Mutation trials on a minibinder for phosphopantetheine adenylyltransferase

Target, phosphopantetheine adenylyltransferase from Actinomycetes: MSLAVYPGSFDPLTLGHVDIAARATTLFDVVVIGIAHNAAKAGHYLLDAEERLALARASTSHLPGVEADIVPGLLADYCRGRGANAIIKGLRNGGDLDAEAPMALLNRDLGAPETVFLTASPIHAHISSSLVKDVAGYGRDVSALVPPAVRRALEERLAAEALRPDRGDARQPERQYDRRSGAPGPVLPGTQPGRFVGADHTREDLP

Starting binder: SSSFLSVRLRLDDGSLPIVILAEALPFLLSLIASSDDDDIEEEDGDDGFRRFRIKNKRGEPVVVDVPTDSLRLR

This is the structural model for those sequences.
């Protein structure tokens, strides 16, 4: 029985991710959505690993052969323990290959299986977790971007953040994603989306 | 120096475009066949690609079109 691991943050899981997992079942008997848990990045996730796992399970329960799990530590070790035949990654465009290829080569060097890249369906090629966080952070409907369980979880987080007494009104609309430069973070319950965007990613690249 | 292939798999009910490392092509073909290289036949392809006809583990035909040019890592 063939098994592939589809690793990622899935923070949150999107319709693009679900489509990739579904299409991967044409090659593999089992596709495991592997929720990355990087302790060094714990403060940067919108949703904790257990919530991301629960949402992945709820959002793929209609897909035979799709499972979800948390990947603790090194992906290569997880793949070996599961007897995985391949790693799955998605590509939305040619720039994604340039970004993903070094990790695929490193994983091979660490003893992981080969990486198979699946290209996104055109109707999902614009969807990213960052876009979802930006749109949701401005209070806009994300139903076209994420599974219903994810949409509800984002709405609940927005409501909870709006009730926190030491936050200002953070449900101000910012520019839409194509005109907005906000960052995601704890901004989703009506807070500023700028805390989600890779400000911490930028900080890591700077001395 | 690393090269990638943009491969198209044709199944009875659709196609699946994938990208792999060029040296992973034998792995991909064996994965689809799931058991035996005897289930893999290379055919003459059109200009610019190689074609493999594979019987998968369910006995169903899968056609794999592999371009002769690879994608280069930049």
């Amino acid at each position: 029985m063939s098994l592939a691991v589809y690793p990622g943050s899935f923070d949150p899981l999107t319709l693009g991710h679900v489509d990739i997992a579904a299409r991967a079942t044409t090659l593999f008997d089992v596709v495991v959505i592997g929720i990355a848990h990087n302790a060094a990045k714990a403060g940067h996730y919108l949703l904790d690993a257990e919530e991301r796992l629960a949402l992945a399970r709820a959002s793929t329960s209609h897909l035979p052969g799709v499972e979800a799990d948390i990947v603790p530590g090194l992906l290569a070790d997880y793949c070996r323990g599961r007897g995985a035949n391949a790693i799955i990654k998605g590509l939305r465009n040619g720039g994604d290959l340039d970004a993903e290829a070094p990790m695929a080569l490193l994983n091979r060097d660490l003893g992981a299986p080969e990486t198979v890249f699946l290209t996104a369906s055109p109707i999902h090629a614009h969807i990213s977790s960052s876009l979802v966080k930006d749109v949701a952070g401005y209070g806009r409907d994300v139903s076209a971007l994420v599974p219903p369980a994810v949409r509800r979880a984002l709405e609940e987080r927005l409501a909870a953040e709006a009730l926190r007494p030491d936050r200002g009104d953070a449900r101000q609309p910012e520019r839409q994603y194509d005109r907005r430069s906000g960052a995601p973070g704890p901004v989703l319950p009506g807070t500023q989306p700028g805390r989600f965007v890779g400000a911490d990613h930028t900080r890591e690249d700077l001395p | 120096s690393s090269s990638f292939l943009s491969v198209r798999l044709r199944l009875d009910d659709g196609s699946l475009p994938i990208v792999i490392l060029a040296e992973a092509l034998p792995f991909l073909l064996s994965l689809i066949a799931s058991s035996d290289d005897d289930d893999i036949e290379e055919e003459d392809g059109d200009d610019g690609f190689r074609r493999f006809r594979i019987k998968n583990k369910r006995g169903e035909p899968v056609v794999v079109d592999v371009p002769t040019d690879s994608l280069r890592l930049r």

All structures and binding effects here are computed predictions, not measurements.

Trial 1. Mutations L21Q/E23D/L31Y. Predicted outcome: a large loss of affinity. In the starting binder, Leu21 rests on target Leu105 and Arg108, Glu23 pairs with that arginine, and Leu31 meets target Phe28. The variant cannot be placed reliably. Making both leucine sites more polar may be the cost.

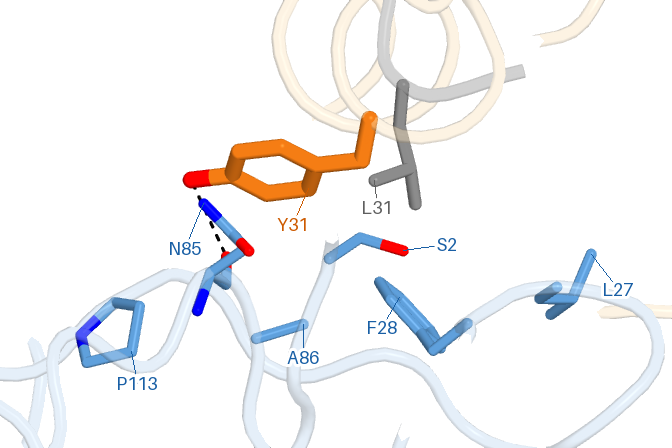
L31Y, with the old side chain gray, the new one orange, and target residues including Leu27, Phe28 and Asn85 blue. Only one of the repeated predictions is pictured each time, with dashes for its possible hydrogen bonds; the text counts only contacts that most of the models share.

Trial 2. Per the model, L16V/L21M/A24I probably lowers affinity sharply. Binder Leu16 lies against target Arg23, Leu27 and Leu118, a patch the shorter valine only grazes. Binder Met21 and Ile24 keep their predecessors' partners. Lost reach at position 16 plausibly outweighs new backbone hydrogen bonding between binder Pro17 and target Thr119.

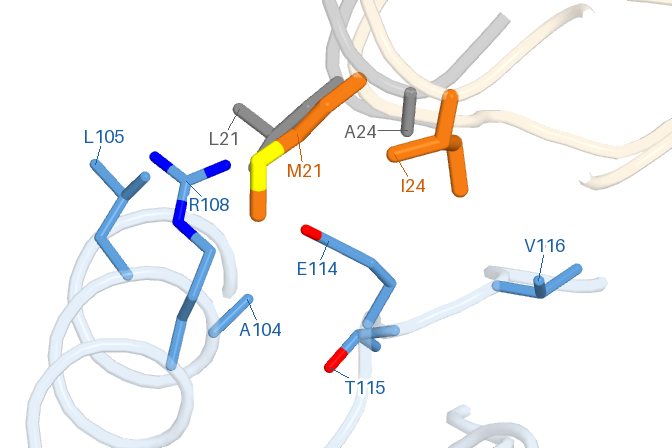
L21M/A24I near target Leu105, Arg108 and Glu114.

Trial 3. L16M/A24I/R74V likely makes a much looser binder than the running best, by prediction. Binder Met16 stays hydrophobic but loses target Leu118, and binder Ile18 leaves target Val116. Position 74 remains marginal. A24I, shared with trial 2, could also contribute by adding bulk against target Glu114.

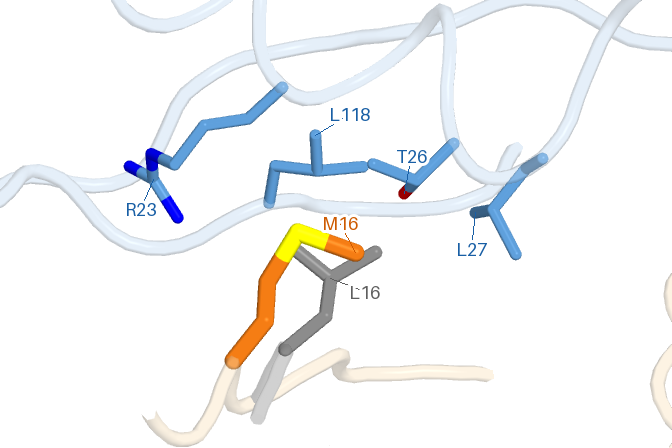
L16M near target Arg23, Leu27 and Leu118.

Trial 4. Mutations V19F/E23D/I32V. Predicted outcome: essentially no change in affinity. Binder Phe19 keeps valine's hydrophobic partners and its backbone hydrogen bond to target Phe117. Binder Asp23 retains the salt bridge to target Arg108, though not the packing, and position 32 stays peripheral. The starting design remains the running best.

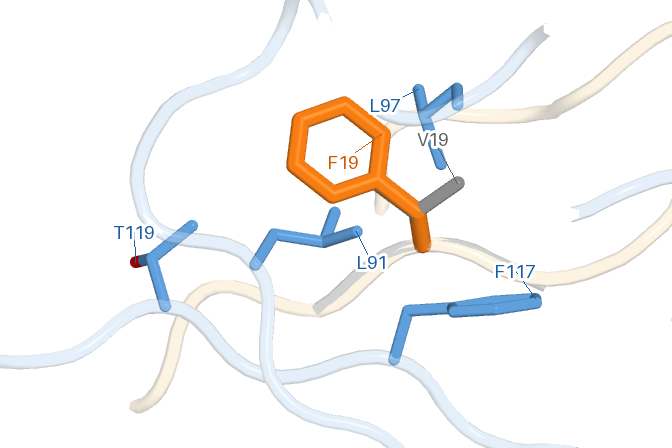
V19F near target Leu91, Leu97 and Phe117.

Trial 5. Per the model, L11F/F27Y/L73V probably boosts affinity. Binder Phe11 reaches target Thr26, where leucine had no stable partner. Binder Tyr27 hydrogen-bonds to the backbone of target Asn85, and binder Val73 touches target Leu97 as well as Ala101. Any of these additions could help, and all three mutations carry forward.

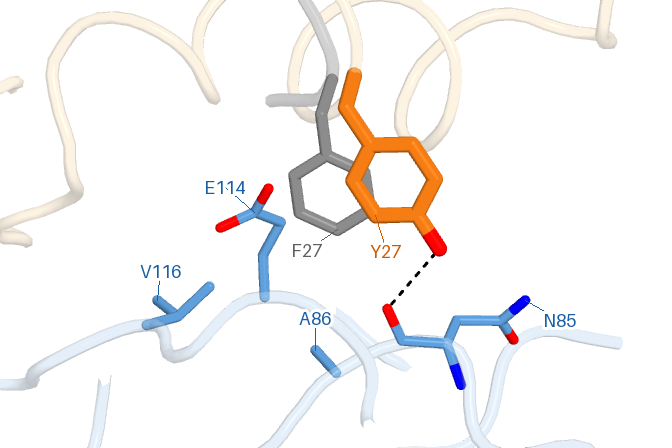
F27Y near target Asn85 and Glu114.

Trial 6. L16H/V19F/L28R is expected to bind far more loosely than the running best. No dependable pose emerges. V19F was tolerated in trial 4, so suspicion falls on binder His16, replacing a leucine against target Arg23 and Leu118, or on the charge of binder Arg28 near hydrophobic target Leu27.

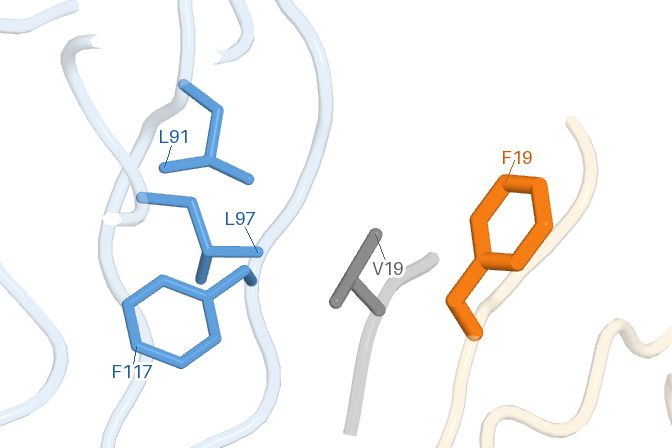
V19F, laid onto the earlier pose, near target Leu91, Leu97 and Phe117.

Trial 7. Mutations S2M/L16E/A24K. Predicted outcome: a large loss of affinity. The model cannot settle on a complex. Binder Ser2 was marginal, but Leu16 and Ala24 sat against target Leu118 and Glu114, respectively. Burying charges at these packed sites is probably costly.

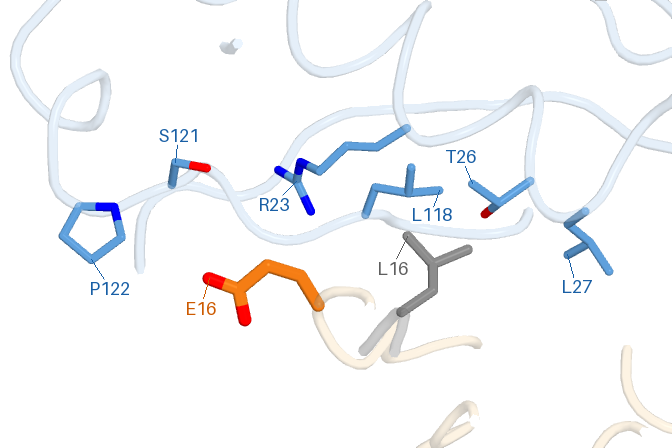
L16E, laid onto the earlier pose, near target Arg23 and Leu118.

Trial 8. Per the model, F4Y/V19F/R74N probably lowers affinity. Binder Tyr4 keeps its partners, Phe19 adds target Thr119, and position 74 loses a faint touch on target Asp98. The cost may lie elsewhere, since the salt bridge from binder Arg58 to target Asp29 disappears, along with some helix packing.

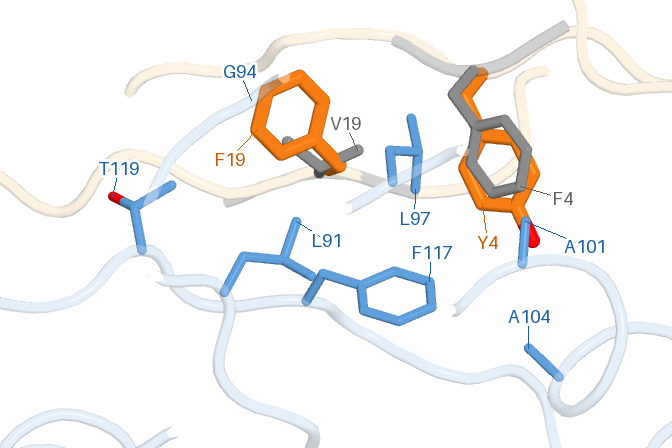
F4Y/V19F near target Leu97, Ala101, Phe117 and Thr119.

Trial 9. F11H/V19I/V73R likely gives a looser binder in the model. Binder His11 only brushes target Thr26, Ile19 loses target Leu91, and Arg73 loses target Leu97. Each site gives up packing, so the loss may be shared.

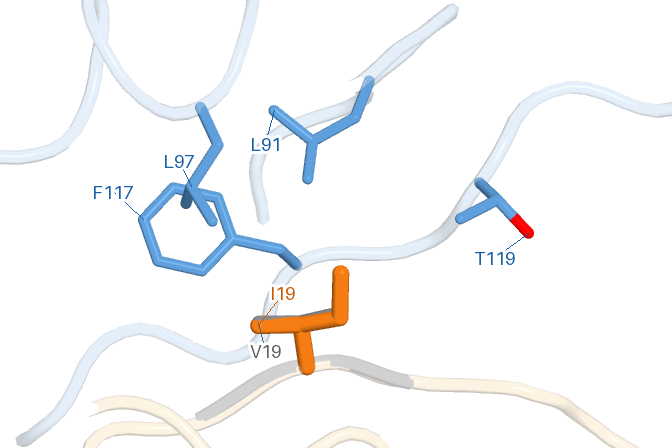
V19I near target Leu91, Leu97 and Phe117.

Trial 10. Mutations L9V/F11L/I20E. Predicted outcome: a steep loss of affinity. The original side chains touch target Leu27, Thr26 and Val116, respectively, while the variant has no trustworthy placement. Shrinking two of them and setting a carboxylate against a valine plausibly undermines the hydrophobic interface.

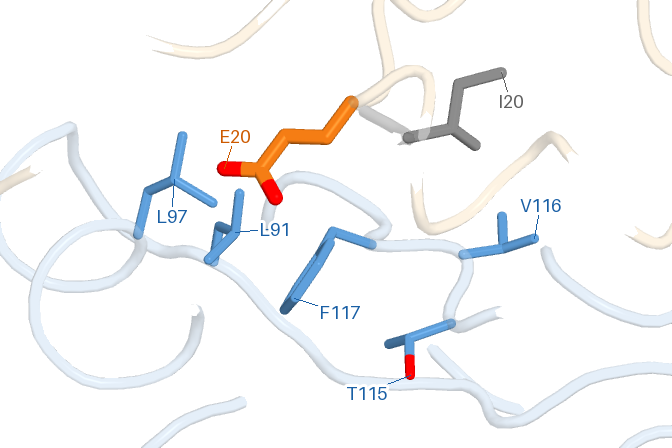
I20E, laid onto the earlier pose, near target Thr115, Val116 and Phe117.

Trial 11. Per the model, S2V/L16P/V19I probably lowers affinity greatly. The pose shifts: binder Val2 has no lasting partner, Pro16 loses target Leu118, and Ile19 stops packing against target Leu97 and Phe117. Proline restricts the backbone and may distort the binder strand that pairs with the target.

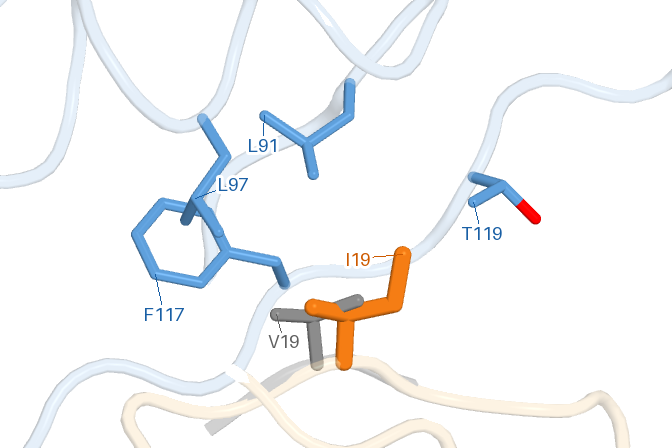
V19I near target Leu91, Leu97 and Phe117.

Trial 12. Y27W/P67N/L71I likely makes a tighter binder than the running best, by prediction. Binder Trp27 trades the hydrogen bond to target Asn85 for packing against target Ala86 and Val116, keeping Glu114. Binder Asn67 stays off the interface, and Ile71 still meets target Leu97. The broader ring is a plausible cause, though not tested alone. All three mutations carry forward.

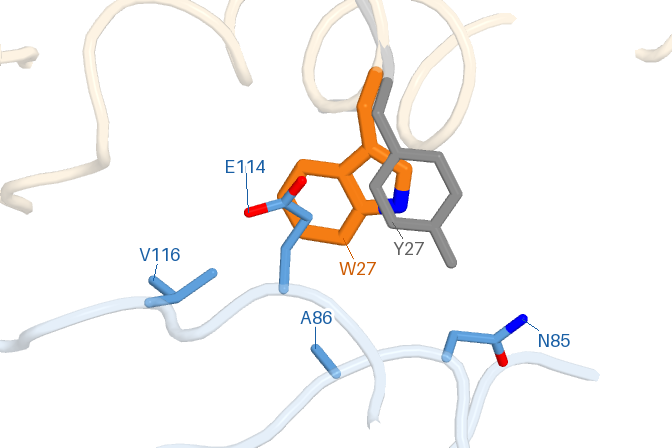
Y27W near target Asn85, Ala86, Glu114 and Val116.

Trial 13. Mutations S6L/V19I/D38A. Predicted outcome: a large loss of affinity. Binder Leu6 gains target Leu97, but binder Phe4 and Ile19 both lose it, and Ile19 also leaves target Leu91. Position 38 stays out of contact. The new leucine may displace better packing.

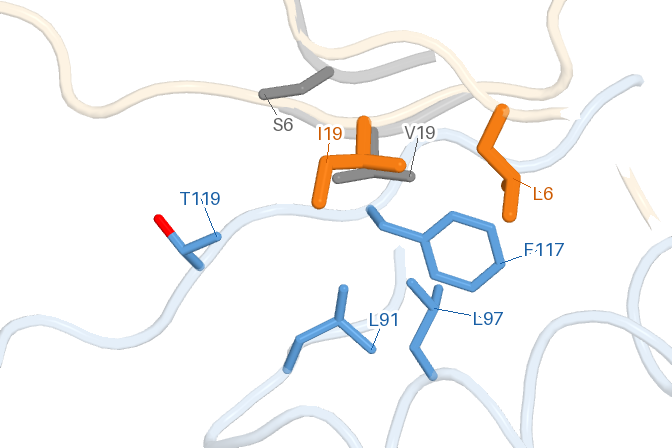
S6L/V19I near target Leu91, Leu97 and Phe117.

Trial 14. Per the model, E23I/A24K/L31Y probably cuts affinity severely. No reliable complex forms. Isoleucine cannot keep the salt bridge to target Arg108, while lysine and tyrosine may crowd the binder helix where it meets target Glu114 and Phe28.

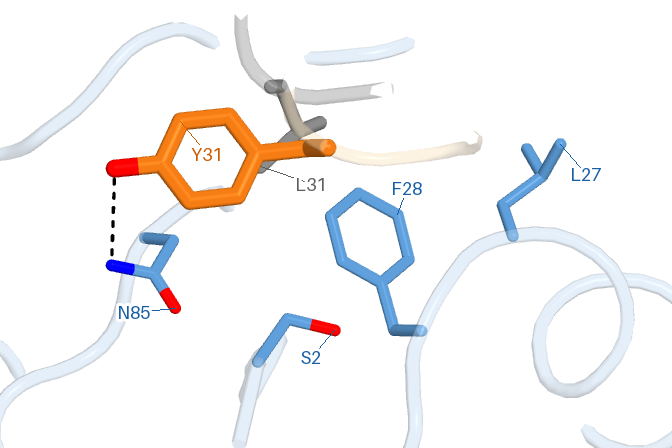
L31Y near target Leu27, Phe28 and Asn85.

Trial 15. L9I/D36S/E41V is expected to make a far looser binder. Binder Ile9 loses leucine's contact with target Leu27, and the bridge from binder Arg58 to target Asp29 breaks. Positions 36 and 41 have no stable target contact before or after. Side-chain branching at position 9 may matter, though indirect effects of removing the acids remain possible.

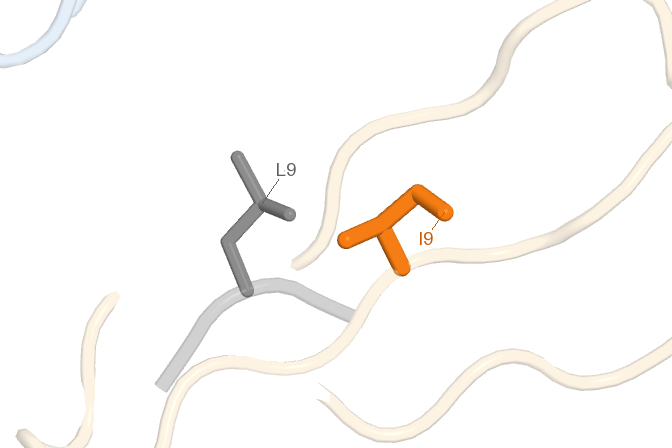
L9I, with the old binder laid onto the new pose and no target residue close enough to draw.

Trial 16. Mutations F11L/L16D/E23R. Predicted outcome: a major loss of affinity. The model finds no convincing pose. Binder Arg23 would turn attraction to target Arg108 into repulsion, Asp16 would put charge beside target Leu118, and Leu11 removes the ring that reached target Thr26.

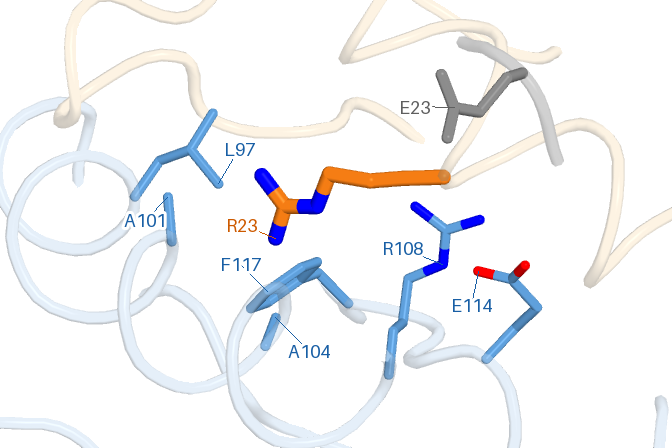
E23R, laid onto the earlier pose, near target Arg108 and Glu114.

Trial 17. Per the model, F4E/P17E/L21R probably lowers affinity sharply. Binder Glu4 only skims target Leu97 and Ala101, which phenylalanine covered, and position 17 stays marginal. Binder Arg21 pairs with target Glu114 but sits near the like charge of target Arg108, whose bridge to binder Glu23 is lost. The new pair apparently cannot compensate.

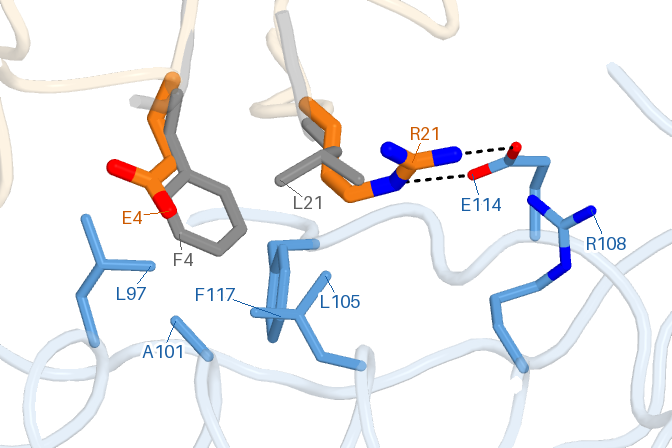
F4E/L21R near target Leu97, Ala101, Arg108 and Glu114.

The overall best comes from trial 12. It carries L11F/F27W/P67N/L71I/L73V and is predicted to bind far better than the starting design.

Final binder: SSSFLSVRLRFDDGSLPIVILAEALPWLLSLIASSDDDDIEEEDGDDGFRRFRIKNKRGEPVVVDVNTDSIRVR

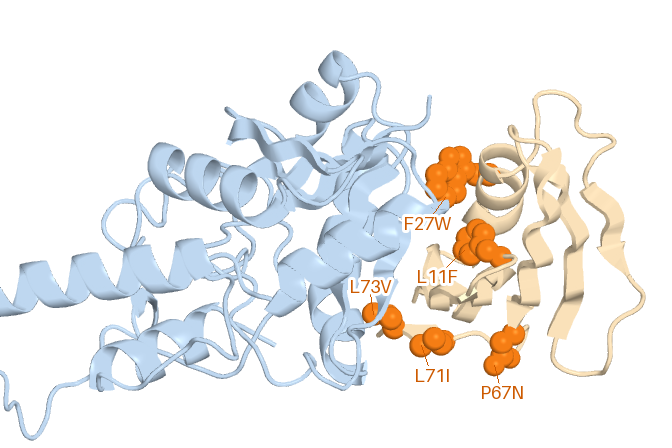
The final complex, with the target pale blue, the binder pale orange and side chains that differ from the start as orange spheres.

The predictions favor a hydrophobic binder strand, with Val19 hydrogen-bonded to the backbone of target Phe117. Along it, binder Leu16 covers target Arg23 and Leu118, binder Ile18 and Ile20 meet target Val116, and binder Leu21 lies on target Leu105 and Arg108.

Around that strand, they favor aromatic binder residues at 11 and 27, facing target Thr26 and Ala86/Val116, and a small alanine at 24. Binder Phe4, Ile71 and Val73 gather around target Leu97, and binder Leu9, Leu31 and Ile32 around target Leu27. An acid at binder position 23 complements target Arg108, as binder Arg58 does target Asp29.

The predictions disfavor new charges at nonpolar packed sites and loss of the acid at 23. Even conservative changes, including L9I, L16M and V19I, appear only in variants predicted to bind more weakly. Because every trial combines mutations, these single-position preferences remain inferences.